A binder for this site on the DUF4177 domain-containing protein from Fibrobacterota must cover exposed hydrophobic side chains while accommodating the charged and amide groups on neighboring helices and loops. The binder here is a nanobody, and each chain is numbered sequentially as shown. All structures and binding outcomes come from prediction rather than measurement.

Target sequence: MQKWEYLLIIAEKYGKGIFGHVLPKEASWKVHFVNGENLKNWTDVTLYNYLNKIGEQGWEVTTMTTHTIIRTGSLPVEHMYLTAKRPKP

Starting nanobody: QVQLVESGGGLVQTGGSLRLSCAASGRISSLFGMGWFRQAPGKEREFVSSINFVGGSTFYANSVKGRFTISRDNAKNTVYLQMNSLKAEDTAVYYCAATDSPKYSPDDPSSYDYWGQGTQVTVSS

In CDR1 of the starting nanobody, Phe32 lies against target Tyr50, Lys53, Ile54 and Gln57, while residues 29 to 31 make backbone hydrogen bonds to target Lys53 and Gln57. CDR2 meets the target between Lys40 and Lys53. In CDR3, Pro102 touches target Leu7, and Asp107 forms a salt bridge with target Lys40. Each candidate carries replacements in the nanobody and is compared with the working design, the best sequence up to that point.

The first candidate, Asn52→Phe with Val54→Met, is predicted to destabilize the complex. In CDR2, Asn52 only grazes target Val45, and Val54 rests on target Asn49 and Lys53. The larger side chains may crowd this surface, but the candidate has no reliable pose to confirm it.

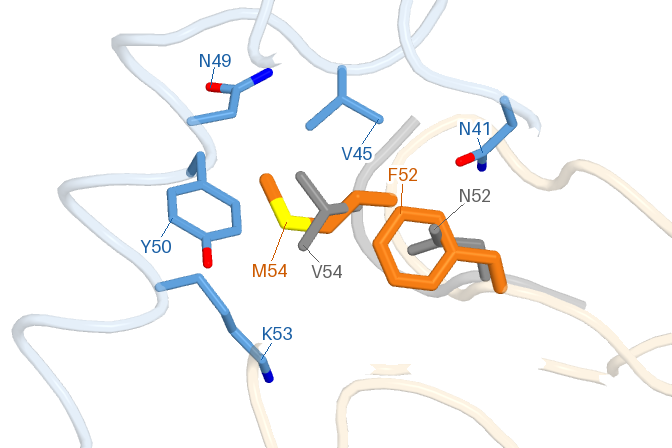
Val54→Met and Asn52→Phe near target Asn41, Val45, Asn49, Tyr50 and Lys53, with old side chains gray, new ones orange and target residues blue. The close-ups each come from a single predicted structure, whose polar contacts are dashed; a bond that most other predictions lack is treated as absent in the text.

With Leu31→Arg and Ser57→His, predicted binding is much weaker. Leu31 hydrogen-bonds through its backbone to target Lys53, while Ser57 touches target Asn41 and hydrogen-bonds to target Asp44. The new pose is uncertain, although repulsion from the lysine or a poor fit of the imidazole could contribute.

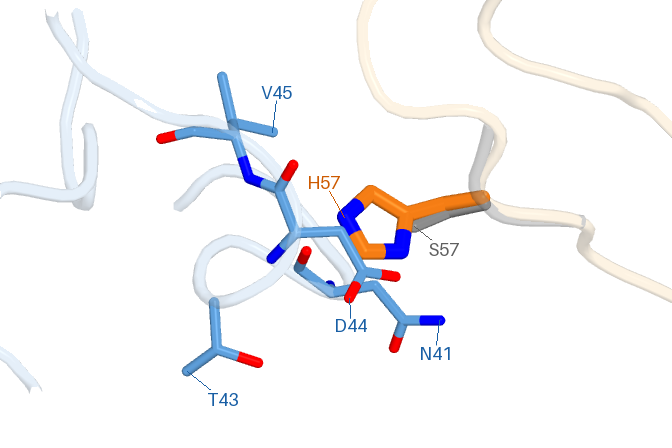
Ser57→His, laid onto the earlier pose, near target Asn41, Thr43, Asp44 and Val45.

Ser30→Trp with Lys103→Arg is predicted to stabilize the complex. Trp30 keeps the backbone hydrogen bond to target Gln57, now lies against that residue, and adds a hydrogen bond to the backbone of target Glu56. Lys103 touches target Val34 and Asn35, whereas Arg103 retains the valine contact and forms a salt bridge with target Glu37. Both the broad indole and the far-reaching guanidinium plausibly contribute, and the pair enters the working design.

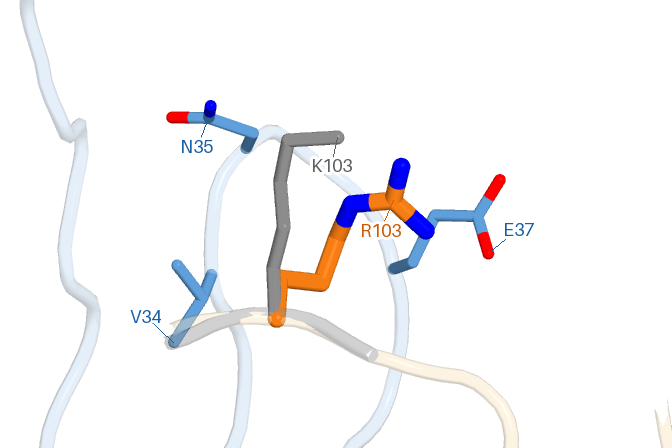
Lys103→Arg near target Val34, Asn35 and Glu37.

Combining Leu31→Phe with Gly55→Ser is expected to hurt. Beforehand, the Leu31 backbone bonds to target Lys53, and Gly55 just reaches target Asp44. The candidate cannot be placed reliably, so the cause is unresolved.

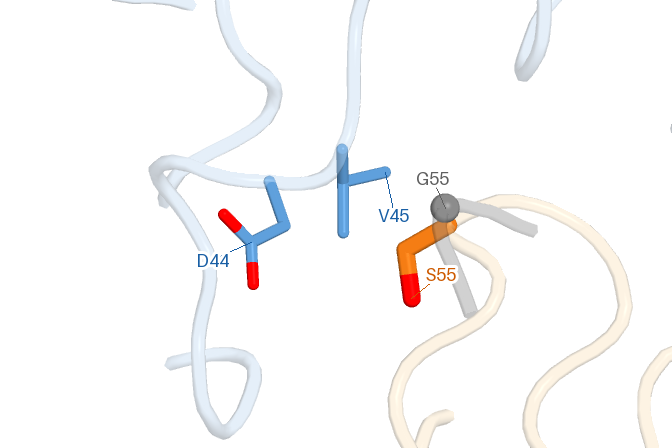
Gly55→Ser near target Asp44 and Val45.

After Phe32→Tyr and Ser57→Ala, the modelled interface deteriorates sharply. No dependable pose emerges, but either replacement could be costly. Tyrosine brings a hydroxyl to a ring nestled against target Tyr50 and Ile54, and alanine lacks the hydroxyl with which Ser57 bonds to target Asp44.

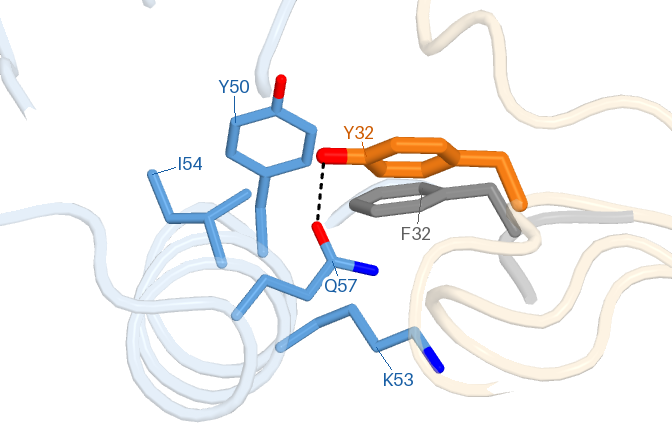
Phe32→Tyr near target Tyr50, Lys53, Ile54 and Gln57.

Phe59→Gln with Arg103→His gives weaker predicted binding. Gln59 keeps the contact with target Lys40 but loses target Asn41. His103, probably mostly uncharged, offers target Glu37 a hydrogen bond in place of the salt bridge. Elsewhere, Ser57 loses its bond to target Asp44, and Pro102 its contact with target Ile54.

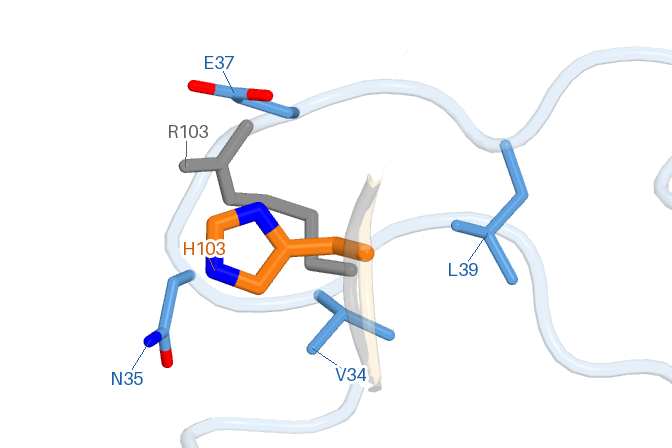
Arg103→His near target Val34, Asn35, Glu37 and Leu39.

The pairing of Phe59→Tyr and Pro102→Arg is predicted to destabilize the complex greatly. In the working design, Phe59 covers target Lys40 and Asn41, while Pro102 sits among target Leu7, Ile54 and Trp59 and makes a backbone hydrogen bond to target Tyr50. That hydrophobic setting probably disfavors a long, charged side chain, though the new contacts cannot be determined.

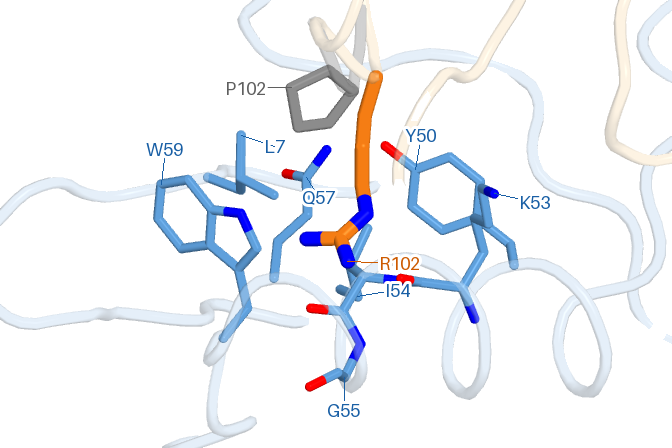
Pro102→Arg, laid onto the earlier pose, near target Leu7, Tyr50, Ile54 and Trp59.

For Leu31→Asp with Phe32→Tyr, predicted binding is far weaker. Both replacements add polarity where CDR1 meets the target helix around Lys53, which may make it harder to shed water. Without a trustworthy pose, this remains an inference.

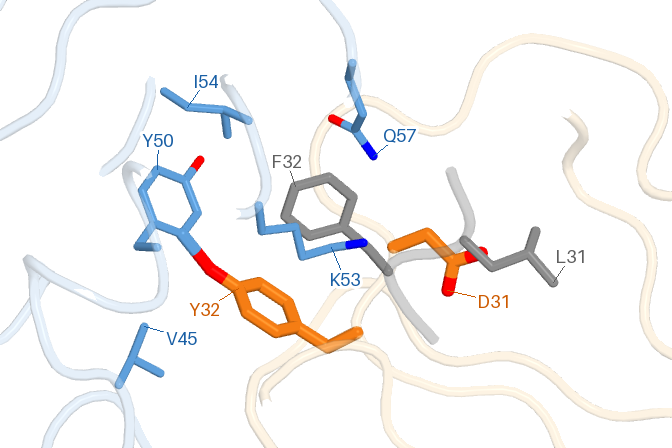
Phe32→Tyr and Leu31→Asp near target Val45, Tyr50, Lys53, Ile54 and Gln57.

When Phe59→Leu accompanies Asp100→Ser, the modelled interface deteriorates. Leu59 hardly reaches target Lys40 and no longer covers target Asn41, whereas Ser100 preserves the backbone bond to target Gln57. Nanobody Thr58 gains a backbone hydrogen bond to target Asn41, but Pro102 loses target Ile54. Removal of the aromatic face is a plausible cause, although it is not isolated.

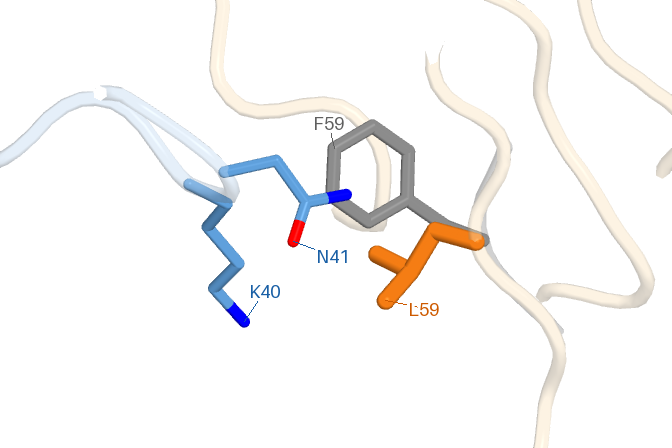
Phe59→Leu near target Lys40 and Asn41.

Pro102→Phe together with Pro106→Trp is expected to hurt severely. Pro102 occupies the hydrophobic patch around target Leu7, and Pro106 leans on target Lys40. Exchanging compact, rigid residues for large aromatics may both reshape CDR3 and overfill the space, and the candidate yields no credible pose.

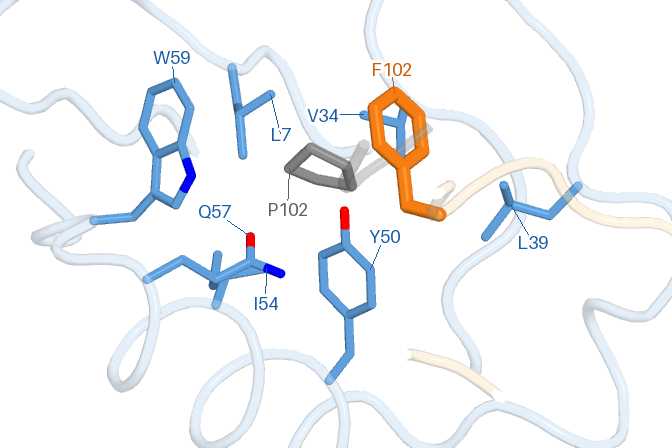
Pro102→Phe near target Leu7, Tyr50, Ile54 and Trp59.

With Asn52→Asp and Gly55→Ser, the modelled interface improves. Position 52 has no persistent target contact before or after, but Ser55 settles against target Asp44 and Val45, where glycine only brushes the aspartate. This added contact may help, yet the same serine fares poorly alongside Leu31→Phe, so it cannot take sole credit. Both replacements are carried forward.

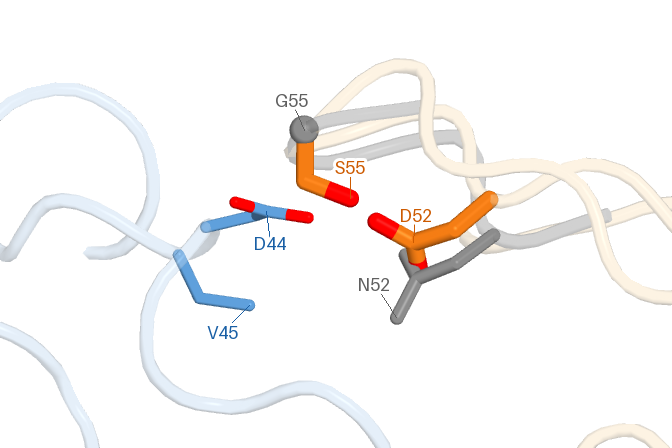
Gly55→Ser and Asn52→Asp with target Asp44 and Val45.

Leu31→Phe with Pro106→Trp is predicted to destabilize the complex. Phe31 keeps the backbone bond to target Lys53, and Trp106 still touches target Lys40. The losses lie elsewhere: the hydrogen bond from Trp30 to target Glu56, and the contacts of Ser55 with target Val45 and Phe59 with target Lys40. The added bulk may displace other parts of the interface.

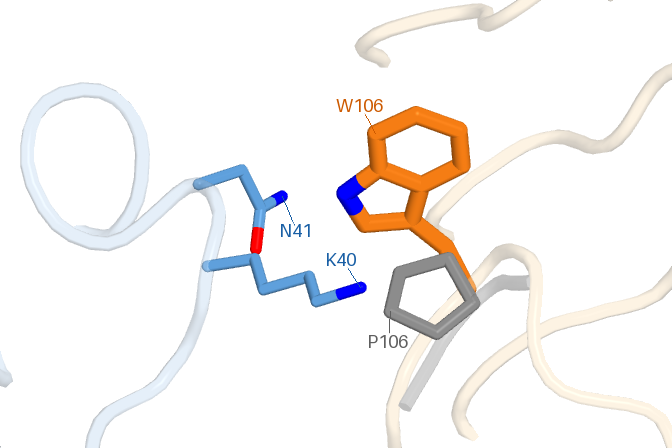
Pro106→Trp near target Lys40 and Asn41.

Leu31→Phe with Ser105→Asp leaves predicted binding essentially unchanged, and the working design stands. The backbone bond to target Lys53 persists, and position 105 has no lasting target contact in either form. Trp30 again loses its bond to target Glu56, so that loss need not bring a net penalty.

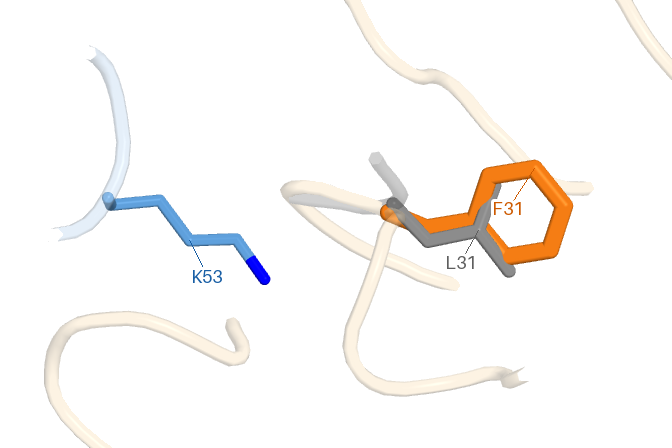
Leu31→Phe beside target Lys53.

A candidate bearing Leu31→Phe and Asp113→Arg has weaker predicted binding. Phe31 retains the bond to target Lys53, Trp30 loses the one to target Glu56, and neither residue at position 113 engages the target steadily. These contacts do not explain the difference from the preceding candidate.

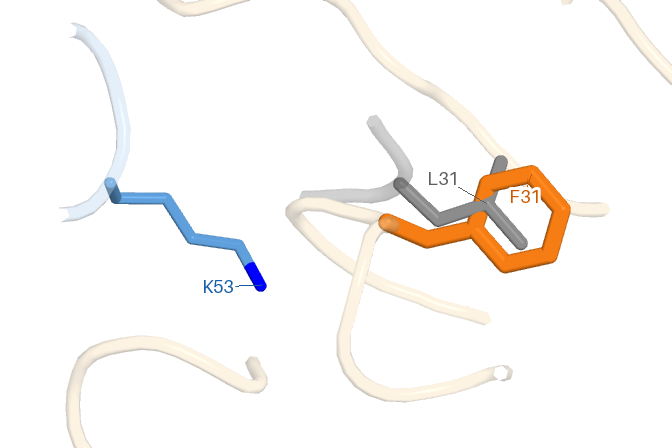
Leu31→Phe with target Lys53.

On introducing Leu31→Phe and Phe53→Leu, the modelled interface deteriorates markedly. Phe31 keeps its backbone bond, and Leu53 gains a glancing contact with target Lys53. However, Trp30 loses its bond to target Glu56, Phe32 leaves target Tyr50, and Asp100 loses its backbone bond to target Gln57. Together these changes suggest poorer seating on the helix.

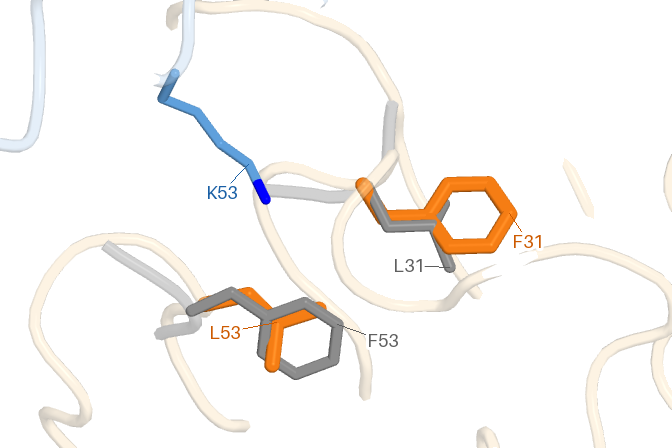
Leu31→Phe and Phe53→Leu near target Lys53.

Phe32→Arg with Asp100→Glu is expected to hurt greatly. In the working design, both positions meet target Gln57, Phe32 through its ring and Asp100 through a backbone bond. The new arrangement is uncertain, but arginine probably substitutes poorly for a nonpolar ring against target Tyr50 and Ile54, particularly beside the positive target Lys53.

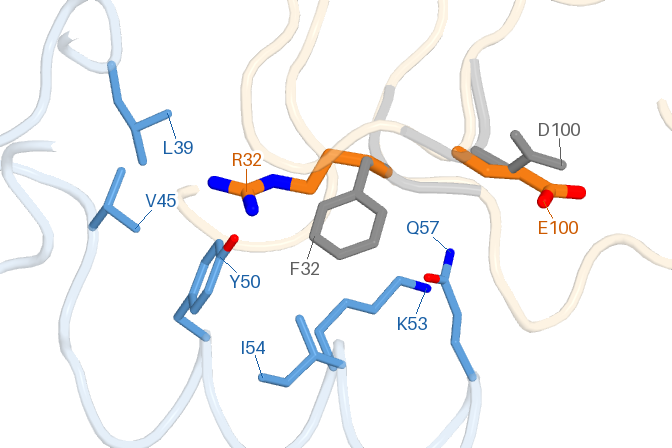
Phe32→Arg and Asp100→Glu, laid onto the earlier pose, near target Tyr50, Lys53, Ile54 and Gln57.

With Phe59→Tyr and Pro102→Lys, predicted binding is much weaker. Pro102 here touches target Leu7 and makes a backbone bond to target Tyr50, and the candidate has no well-defined pose. Charge on this hydrophobic patch is again a likely cause. However, Tyr59 accompanies both basic replacements, so its effect near target Lys40 and Asn41 cannot be separated.

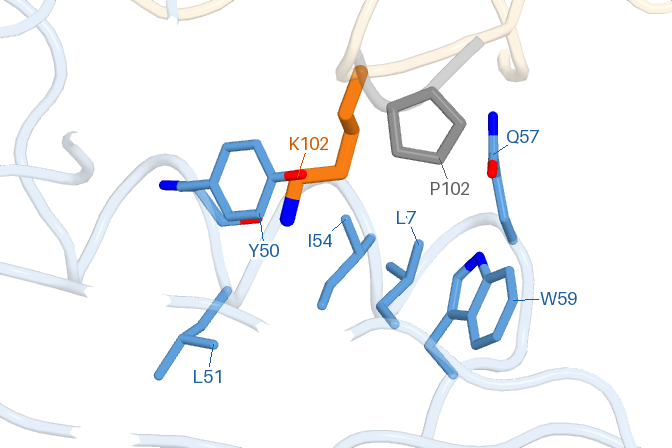
Pro102→Lys, laid onto the earlier pose, near target Leu7, Tyr50, Ile54 and Trp59.

Leu31→Phe with Ser57→Phe is predicted to destabilize the complex substantially. Phe57 still touches target Asn41 but has no hydroxyl to offer target Asp44. Phe31 keeps its backbone bond while Trp30 loses the bond to target Glu56, as in milder outcomes, which suggests an additional cost from losing the serine.

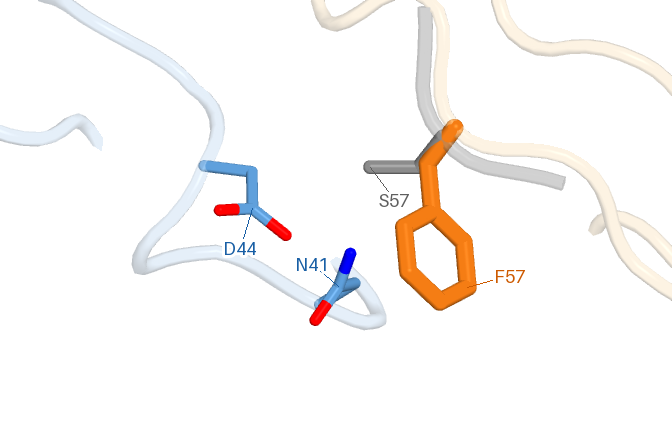
Ser57→Phe near target Asn41 and Asp44.

For Phe53→Leu with Ser105→Asp, predicted binding is stronger, and both replacements join the working design. Neither position contacts the target steadily before or after, and nanobody Val54 loses a contact with target Tyr50. The contacts therefore do not explain the gain, which neither replacement delivers when paired with Leu31→Phe.

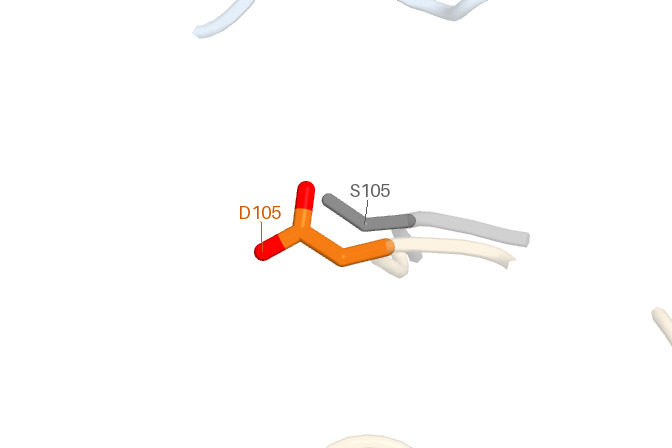
Ser105→Asp, with no target residue close enough to be drawn.

This candidate is the best overall. It carries Ser30→Trp, Asn52→Asp, Phe53→Leu, Gly55→Ser, Lys103→Arg and Ser105→Asp. Its interface is modelled with confidence, and its predicted binding is far stronger than that of the starting nanobody.

Final nanobody: QVQLVESGGGLVQTGGSLRLSCAASGRISWLFGMGWFRQAPGKEREFVSSIDLVSGSTFYANSVKGRFTISRDNAKNTVYLQMNSLKAEDTAVYYCAATDSPRYDPDDPSSYDYWGQGTQVTVSS

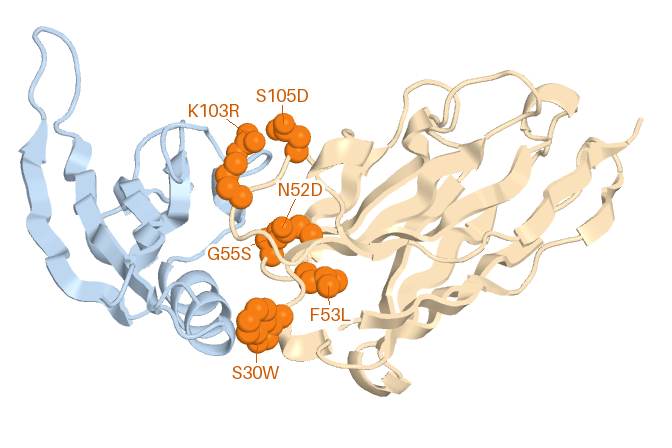
The final complex, with the target pale blue, the nanobody pale orange and side chains that differ from the start as orange spheres.

The predictions favor a binder that covers the target's hydrophobic surface closely and supplies polar partners around it, although paired replacements make each preference an inference. Along the helix, they favor Phe32 against target Tyr50 and Ile54, Trp30 against target Glu56 and Gln57, and backbone hydrogen bonds to target Lys53 and Gln57, with compact Pro102 beside target Leu7. Near target Asp44, small hydroxyl-bearing residues suit positions 55 and 57. Target Lys40 is met by Phe59, Pro106 and the negative charge of Asp107. Arginine suits position 103, where in the final model it lies against target Val34, Glu37 and Leu39 and bonds to the backbone of target Asn38, without the earlier salt bridge. Asp52, Leu53 and Asp105 accompany the gains but have no steady target contact. The predictions argue against added polarity at position 32, charge or bulk at 102, tryptophan at 106, and loss of Ser57 or Phe59, and no candidate that replaces Leu31 improves the modelled interface.